Side-chain substitutions in a nanobody designed against a PIN domain nuclease

The starting design is a 123-residue nanobody that sits against a largely helical face of a PIN domain nuclease, a toxin-antitoxin system component from Granulicella. All structures and all gains or losses in binding described here come from computation, and none has been checked by experiment.

Target sequence: MKLLLDSNVLYWSVFDREKLTAKVRELLEADQNELFVSRASLWELSAKASRGGLAMPDSSIRFLLGRVEEIGITTLPIEMSYILKSETLPYHHSDPFDRLIVAQALEEGLTILTSDSDIPRYDAPVIWR

Starting nanobody sequence: QVQLVESGGGLVQAGGSLRLSCAASGATFSRLHMTWFRQAPGKEREFVAAVTSGPGFTTYLPSVKGRFTISRDNAKNTVYLQMSSLKPEDTAVYYCGGQEESIFFEPENMDYWGQGTQVTVSS

A model of the two together, with the target as the first chain:
């Protein structure tokens, strides 16, 4: 499967795996799955960490990026087509980061790993339990 | 359901110290990220400090870093805020917040709130 980790799932996969469901842990460990994270999510984490709104070593995503590489998670760039697609999504919530990763998942055929209650309201496939 | 109760507020001279406590009841405290916020009159509720569940990472509002220390005691279901070198601008109602799911320490992400405790720093 092609799996897109949202910001929370990425953070927990590195720093607090006990917060993940057994299903998500299984999916992350299965060799046949391709793991992705959006650079939009990395930007969100970086912006929050630098202002104290997220606890990370040295208030930076540098440690997280090292772990992303070690785990074999591919970082995906933000393409203009994702930005344009996000404009047409139903307005289930206003979070621009979540709307962008939904658009990216639809464009790239990805399944989103997320605990968010609003993301399942879009057409992109999601897994948590 | 979780109930949070703050204590330890009071009046203190500038340069002084206070220790705030937030006791939790009714839930698995060890799974919560615990956050202190503060709200001065006419201002929005402001992040002060947080400690994560699990690894126990801490983070601080830049203006309090080095002066305030957050800690947690999972055996006592309590989070503490040790405040030192207090300044008049630290005067506010201090609120304890707890969250299970979100990794971001913002008021809208809190699942549980305490009632607040007043801290007043006189010059």
């Amino acid at each position: 499967m092609k799996l897109l980790l949202d910001s929370n799932v990425l953070y927990w996969s590195v720093f607090d795996r006990e917060k993940l469901t057994a299903k998500v842990r299984e999916l992350l460990e299965a060799d046949q799955n391709e793991l992705f994270v959006s650079r939009a999510s990395l930007w969100e984490l970086s912006a929050k960490a630098s202002r104290g709104g997220l606890a990370m070593p040295d208030s930076s995503i540098r440690f997280l990026l090292g772990r992303v590489e070690e785990i074999g998670i591919t970082t995906l760039p933000i393409e203009m087509s994702y930005i344009l697609k996000s404009e047409t999504l139903p307005y289930h919530h206003s979070d621009p980061f979540d709307r962008l990763i939904v658009a990216q998942a639809l464009e790239e055929g990805l399944t989103i790993l997320t605990s968010d209650s609003d993301i399942p309201r879009y057409d992109a496939p999601v897994i948590w339990r | 359901q979780v109930q949070l109760v703050e204590s330890g507020g009071g009046l203190v001279q500038a340069g002084g110290s206070l220790r705030l406590s937030c006791a939790a009841s009714g839930a698995t405290f060890s799974r919560l990220h615990m956050t202190w916020f503060r709200q001065a009159p006419g201002k929005e509720r402001e992040f002060v400090a947080a400690v994560t569940s699990g690894p126990g990472f801490t983070t601080y509002l830049p203006s309090v870093k080095g002066r305030f220390t957050i800690s947690r005691d999972n055996a006592k279901n309590t989070v503490y805020l040790q405040m030192s070198s207090l300044k008049p601008e630290d005067t506010a109602v201090y609120y304890c917040g707890g969250q299970e799911e979100s990794i971001f320490f913002e008021p809208e992400n809190m699942d549980y709130w305490g009632q607040g405790t007043q801290v007043t720093v006189s010059s």

Residues are numbered sequentially along each chain, not by an antibody scheme. In CDR3, the binder's Ile103 nestles among target Asn8, Tyr11, Trp12 and Leu54, while its Phe104 lies against target Glu44, Leu45, Lys48 and Leu54. Binder Phe105 covers the target's Gly53 to Ala55 and makes a main-chain hydrogen bond with Gly53, and binder Glu106 forms a salt bridge with target Lys48.

In CDR2, binder Pro55 rests on target Asp16, Phe57 on target Phe15 and Ala55, and Thr59 on target Gly52 and Ala55. Framework Phe47 also meets target Gly52. The binder's Arg31, Ser53 and Glu100 hydrogen-bond with target Lys19. Each step alters the running best, initially this design, and is compared with it.

The first step, Pro55Leu, is predicted to weaken binding. The binder's proline lies against target Asp16, whereas the leucine variant cannot be placed reliably on the target. Proline is compact and restricts the backbone, so its replacement may loosen the CDR2 turn.

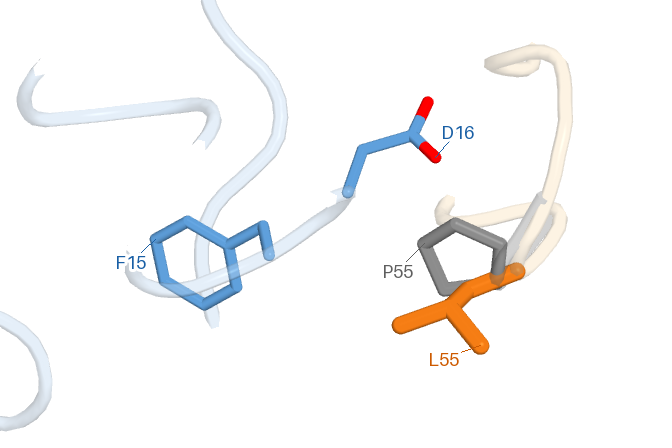
Pro55Leu beside target Phe15 and Asp16, with the old side chain in gray, the new one in orange and target residues in blue. These views use one predicted model apiece and draw its polar contacts as dashes; some don't hold up in repeat predictions, and the text doesn't count them.

Thr52Leu/Phe105Tyr is predicted to weaken binding greatly. Binder Thr52 only grazes target Tyr11 and Ala55, while Phe105 covers the target loop around Leu54. Leucine adds bulk and tyrosine brings a hydroxyl to a mostly nonpolar contact. Either could be disruptive, but the variant has no dependable binding mode to show which.

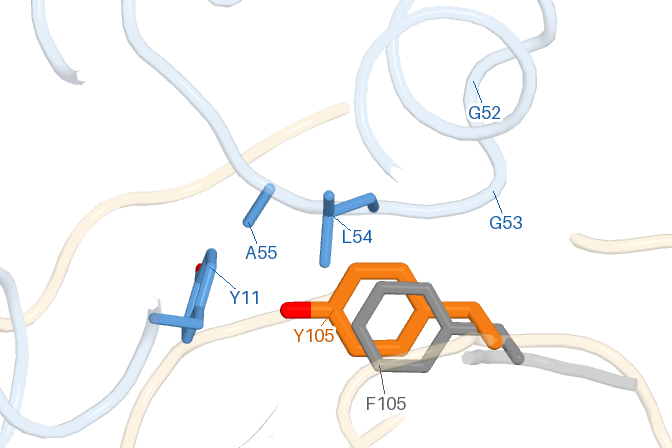
Phe105Tyr with target Tyr11 and the Gly52 to Ala55 loop.

With Pro55Lys/Ile103Met, predicted binding is much weaker. A lysine might be expected to pair with target Asp16, but it costs the proline ring. Methionine, though hydrophobic, is longer and more flexible than the isoleucine fitted against target Tyr11, Trp12 and Leu54. The modelled complex is too uncertain to apportion the loss.

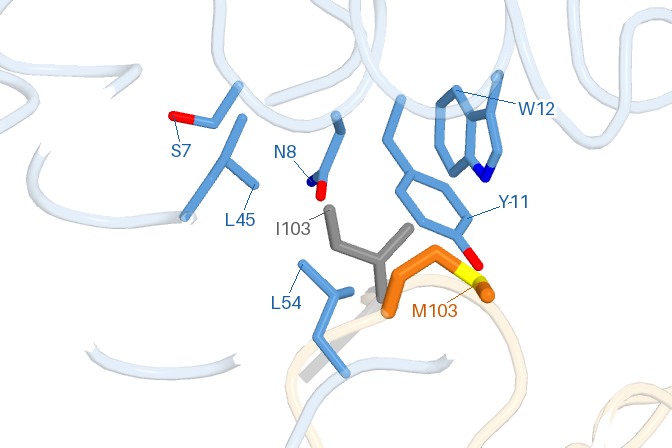
Ile103Met among target Asn8, Tyr11, Trp12 and Leu54.

Pro55Asp/Thr59Val also brings a large predicted loss. Aspartate would put a negative charge near target Asp16. Valine matches threonine in shape but lacks the hydroxyl that can hydrogen-bond to the backbone of target Gly52. Both are plausible causes, and no trustworthy structure emerges to separate them.

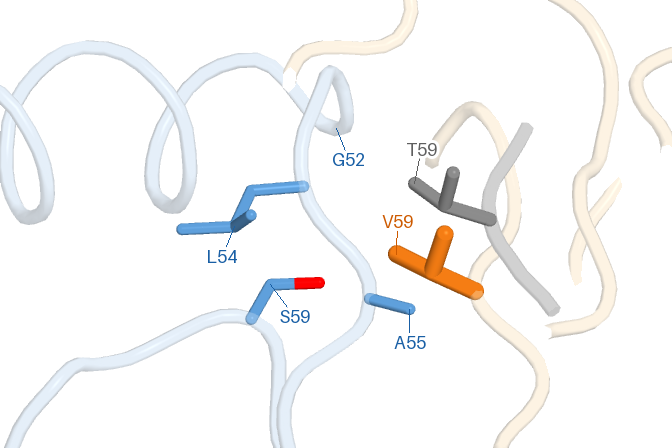
Thr59Val near target Gly52, Leu54 and Ala55.

Phe57Leu/Ser102Asn is predicted to strengthen binding. Binder Leu57 keeps the contact with target Phe15 but gives up the one with Ala55. Ser102 only brushed target Asn8, and Asn102 makes no lasting contact. These changes do not explain the gain, although they suggest that position 57 needs no aromatic ring. Both substitutions are carried forward.

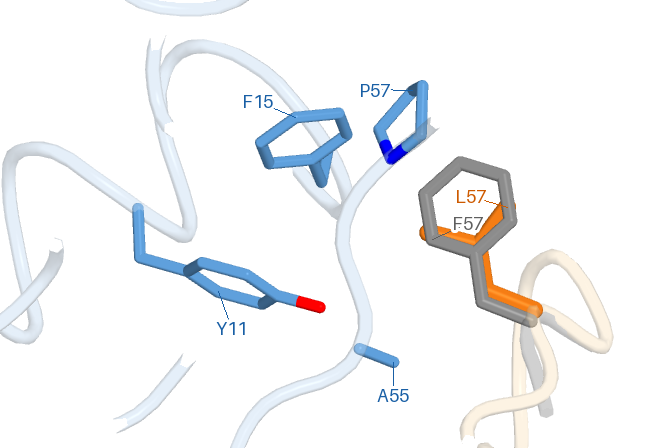
Phe57Leu with target Tyr11, Phe15, Ala55 and Pro57.

The next step, Leu57Pro/Phe104Gly, is predicted to weaken binding sharply. Glycine removes the ring that lies against target Leu45, Leu54 and Lys48, while proline shortens the side chain facing target Phe15 and constrains CDR2. No reliable complex is obtained, and lost nonpolar contact at either site could be responsible.

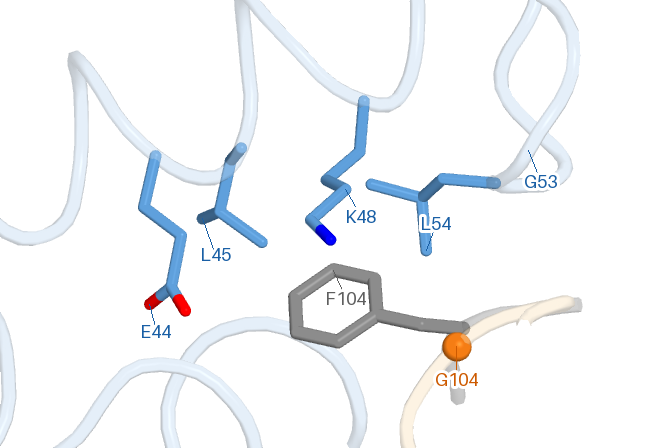
Phe104Gly, laid onto the earlier design's pose, with target Glu44, Leu45, Lys48 and Leu54.

Phe104Glu alone causes a large drop in predicted binding. Target Lys48 might seem a partner for glutamate, but the phenylalanine also touches target Glu44, Leu45 and Leu54, and the variant finds no well-defined position. A carboxylate would probably be poorly solvated between the leucines and repelled by Glu44. Despite its charged rim, this site appears to need a nonpolar occupant.

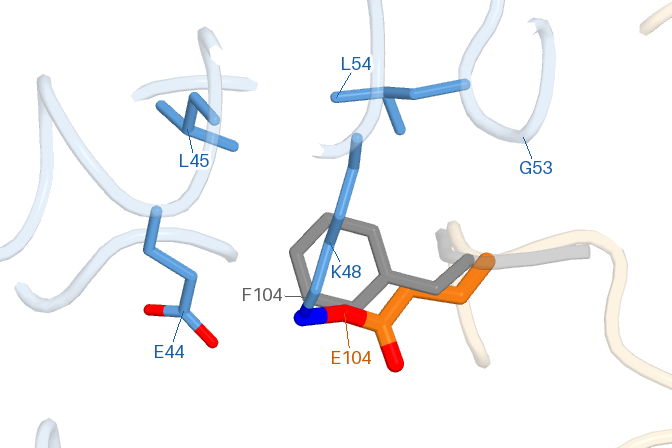
Phe104Glu among target Glu44, Leu45, Lys48 and Leu54.

For Thr58Phe/Phe105Trp, the prediction is far weaker binding. Binder Thr58 has only a marginal contact with target Ala55, and Phe105 already lies close against the same loop. Both replacements are larger and may crowd it, though the variant's placement is too doubtful to confirm this.

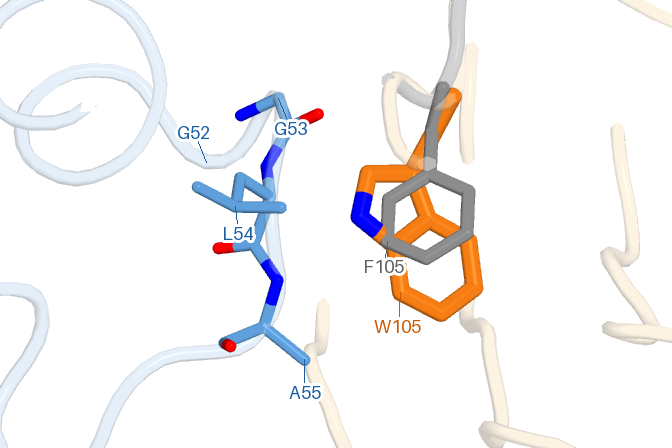
Phe105Trp beside target Gly52, Gly53, Leu54 and Ala55.

Leu57Asp/Phe104Pro is likewise predicted to weaken binding greatly. Aspartate sets a charge where leucine met target Phe15. Proline removes the aromatic ring at binder position 104 and may distort CDR3. The resulting complex is unresolved, which is consistent with a need for nonpolar bulk at either site or both.

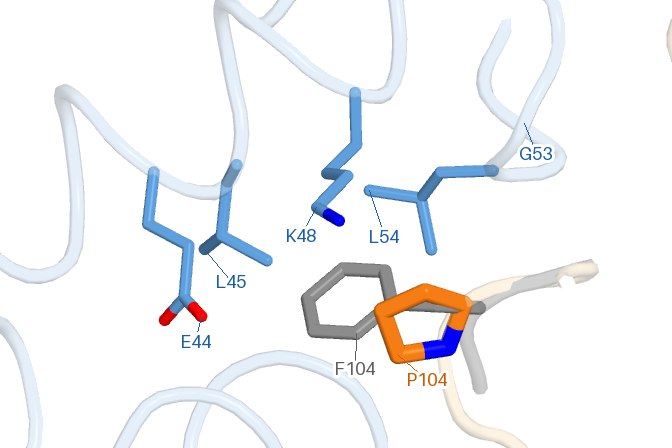
Phe104Pro, superimposed on the earlier design's pose, with target Glu44, Leu45, Lys48 and Leu54.

Thr59Trp produces a steep fall in predicted binding. In the running best, the threonine hydrogen-bonds to the backbone of target Gly52 and Leu54 and fits against those residues and Ala55. The tryptophan variant has no credible docked arrangement. An indole probably neither fits this close approach nor reproduces the hydroxyl's bonds.

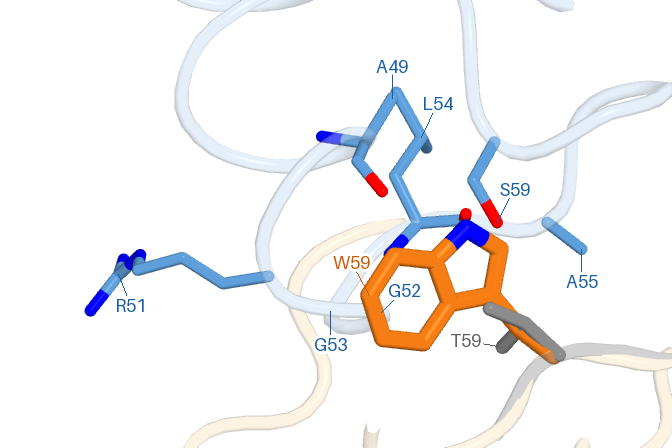
Thr59Trp, laid onto the earlier design's pose, by target Arg51 and the Gly52 to Ala55 loop.

Ile103Tyr/Phe104Ala is predicted to leave binding much weaker. The pair changes both binder side chains that meet target Leu54 ahead of Phe105, and the variant cannot be positioned with any certainty. Tyrosine may be too large for the space beside target Trp12, and alanine too small to reach target Leu45. An aromatic ring at one position does not appear to make up for its loss at the other.

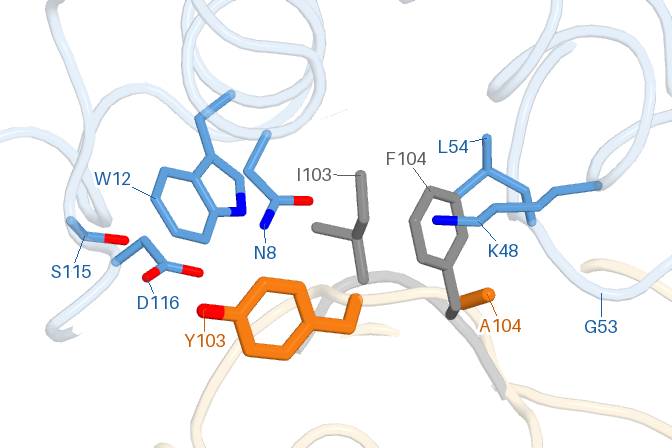
Ile103Tyr/Phe104Ala with target Asn8, Trp12, Lys48 and Leu54.

His33Asp, in CDR1, is predicted to strengthen binding. The histidine makes only glancing contact with target Lys19, whereas the aspartate forms a salt bridge with it. The new charge also lies near target Asp16, but the attraction seems to outweigh that repulsion. Binder Leu57 additionally comes into contact with target Ala55. This substitution joins Phe57Leu/Ser102Asn in the running best.

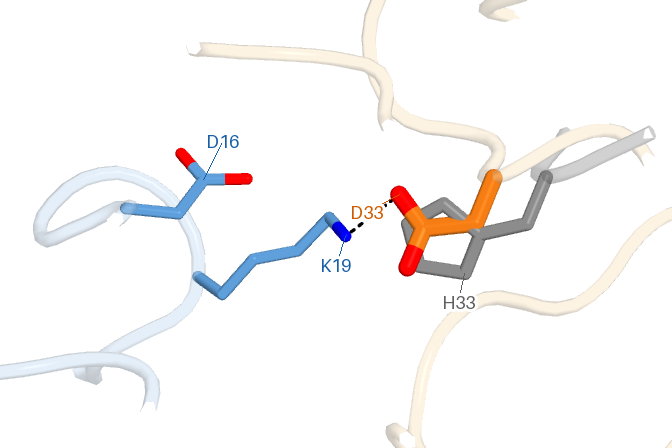
His33Asp with target Asp16 and Lys19.

The reversion Asn102Ser leaves predicted binding essentially unchanged. Asparagine now skims target Asn8 and Trp12, and serine skims only Asn8, while binder Glu101 gains a backbone hydrogen bond to that residue. The indifference of this position suggests that Phe57Leu supplied the earlier gain, although the comparison is made with Asp33 present. The running best retains Asn102.

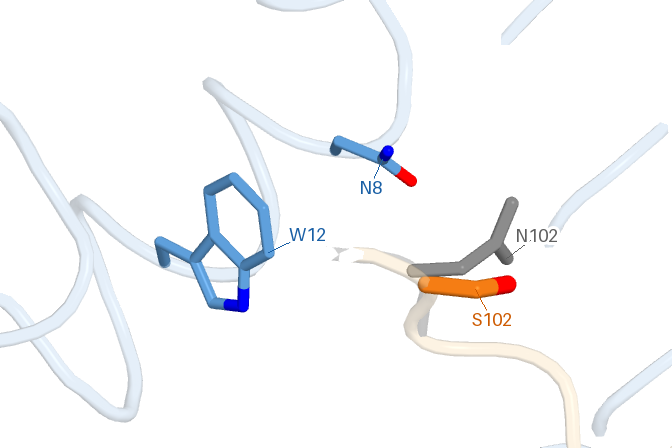
Asn102Ser near target Asn8 and Trp12.

Phe105Leu is predicted to make little difference to binding. Leucine preserves the main-chain hydrogen bond with target Gly53 and the contacts with Gly53 and Leu54, but no longer reaches Ala55. Binder Thr59 loses its hydrogen bond and contact with target Gly52, while binder Glu106 settles against target Lys48. Position 105 thus appears to need its backbone bond and a moderately sized hydrophobic group more than a ring. Phe105 stays in the running best.

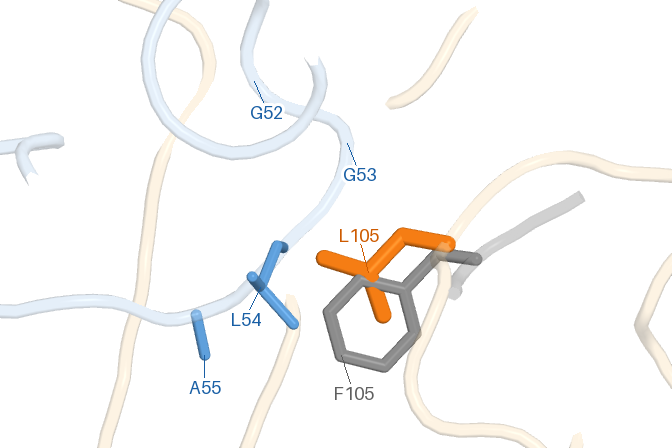
Phe105Leu against target Gly52, Gly53, Leu54 and Ala55.

Ser53Asn/Pro55Val is predicted to weaken binding. Binder Ser53 hydrogen-bonds with target Lys19, but asparagine only grazes Lys19 and Asp16. Binder Pro55 by now rests on both target Phe15 and Asp16, whereas valine keeps just a faint contact with Phe15. Binder Glu100 gains a backbone hydrogen bond to Lys19 and Asp33 is no longer close to Asp16, but these shifts apparently do not compensate. Either substitution could account for the loss.

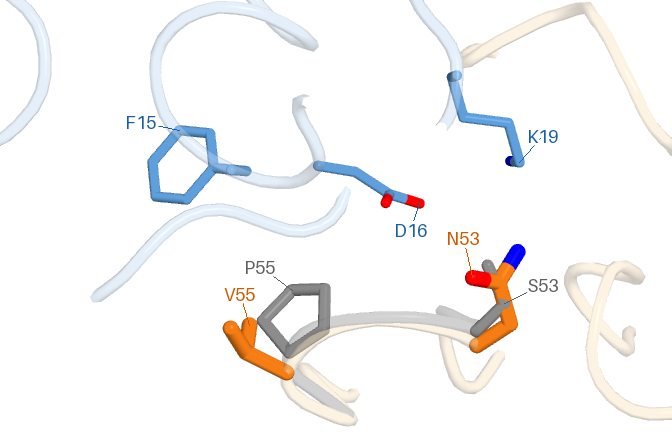
Ser53Asn/Pro55Val with target Phe15, Asp16 and Lys19.

With Glu100Asp/Asp111Lys, the prediction is stronger binding. Binder residue 100 has only slight contact with target Trp12 and Lys19 before and after, and residue 111 has no persistent contact in either form. The one new contact is between binder Leu57 and target Pro57. An indirect effect on CDR3 conformation or overall charge is possible, but the contacts establish no cause, and neither substitution can be credited alone. Both are kept.

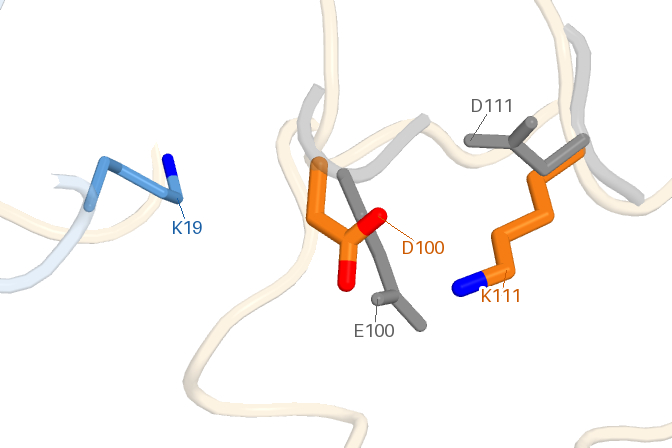
Glu100Asp/Asp111Lys with target Lys19.

The best design overall is therefore His33Asp/Phe57Leu/Glu100Asp/Ser102Asn/Asp111Lys. It is predicted to bind much more strongly than the starting design, and its modelled interface is well defined.

Final nanobody sequence: QVQLVESGGGLVQAGGSLRLSCAASGATFSRLDMTWFRQAPGKEREFVAAVTSGPGLTTYLPSVKGRFTISRDNAKNTVYLQMSSLKPEDTAVYYCGGQDENIFFEPENMKYWGQGTQVTVSS

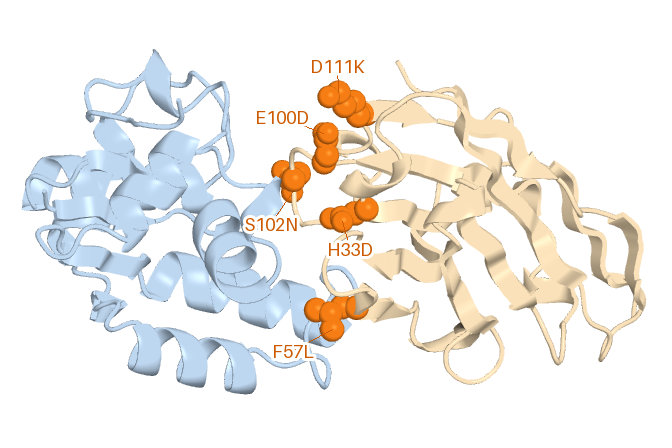
The final complex, with the target in pale blue, the binder in pale orange and the side chains that differ from the start as orange spheres.

For this target, the predictions favor a hydrophobic CDR3 segment gathered around target Leu54. Binder position 104 has the clearest requirement, a large nonpolar side chain such as phenylalanine, since every variant with an acidic, small or proline residue there fares poorly. Isoleucine is favored at 103, though its alternatives were tested only in pairs. Position 105 accepts phenylalanine or leucine with the backbone bond to target Gly53 intact, and Glu106 supplies a salt bridge to target Lys48.

In CDR2, the predictions favor a small hydroxyl-bearing residue at 59 against the target's Gly52 loop, leucine at 57 against target Phe15, and proline at 55. Target Lys19 is best met by aspartate at binder position 33, supported by hydrogen bonds from Ser53 and the Arg31 backbone. Asp100 and Lys111 are favored as a pair, and position 102 takes serine or asparagine. The changes to avoid are charge or lost bulk at 104, replacement of Pro55, and larger side chains against the target's Gly52 to Ala55 loop.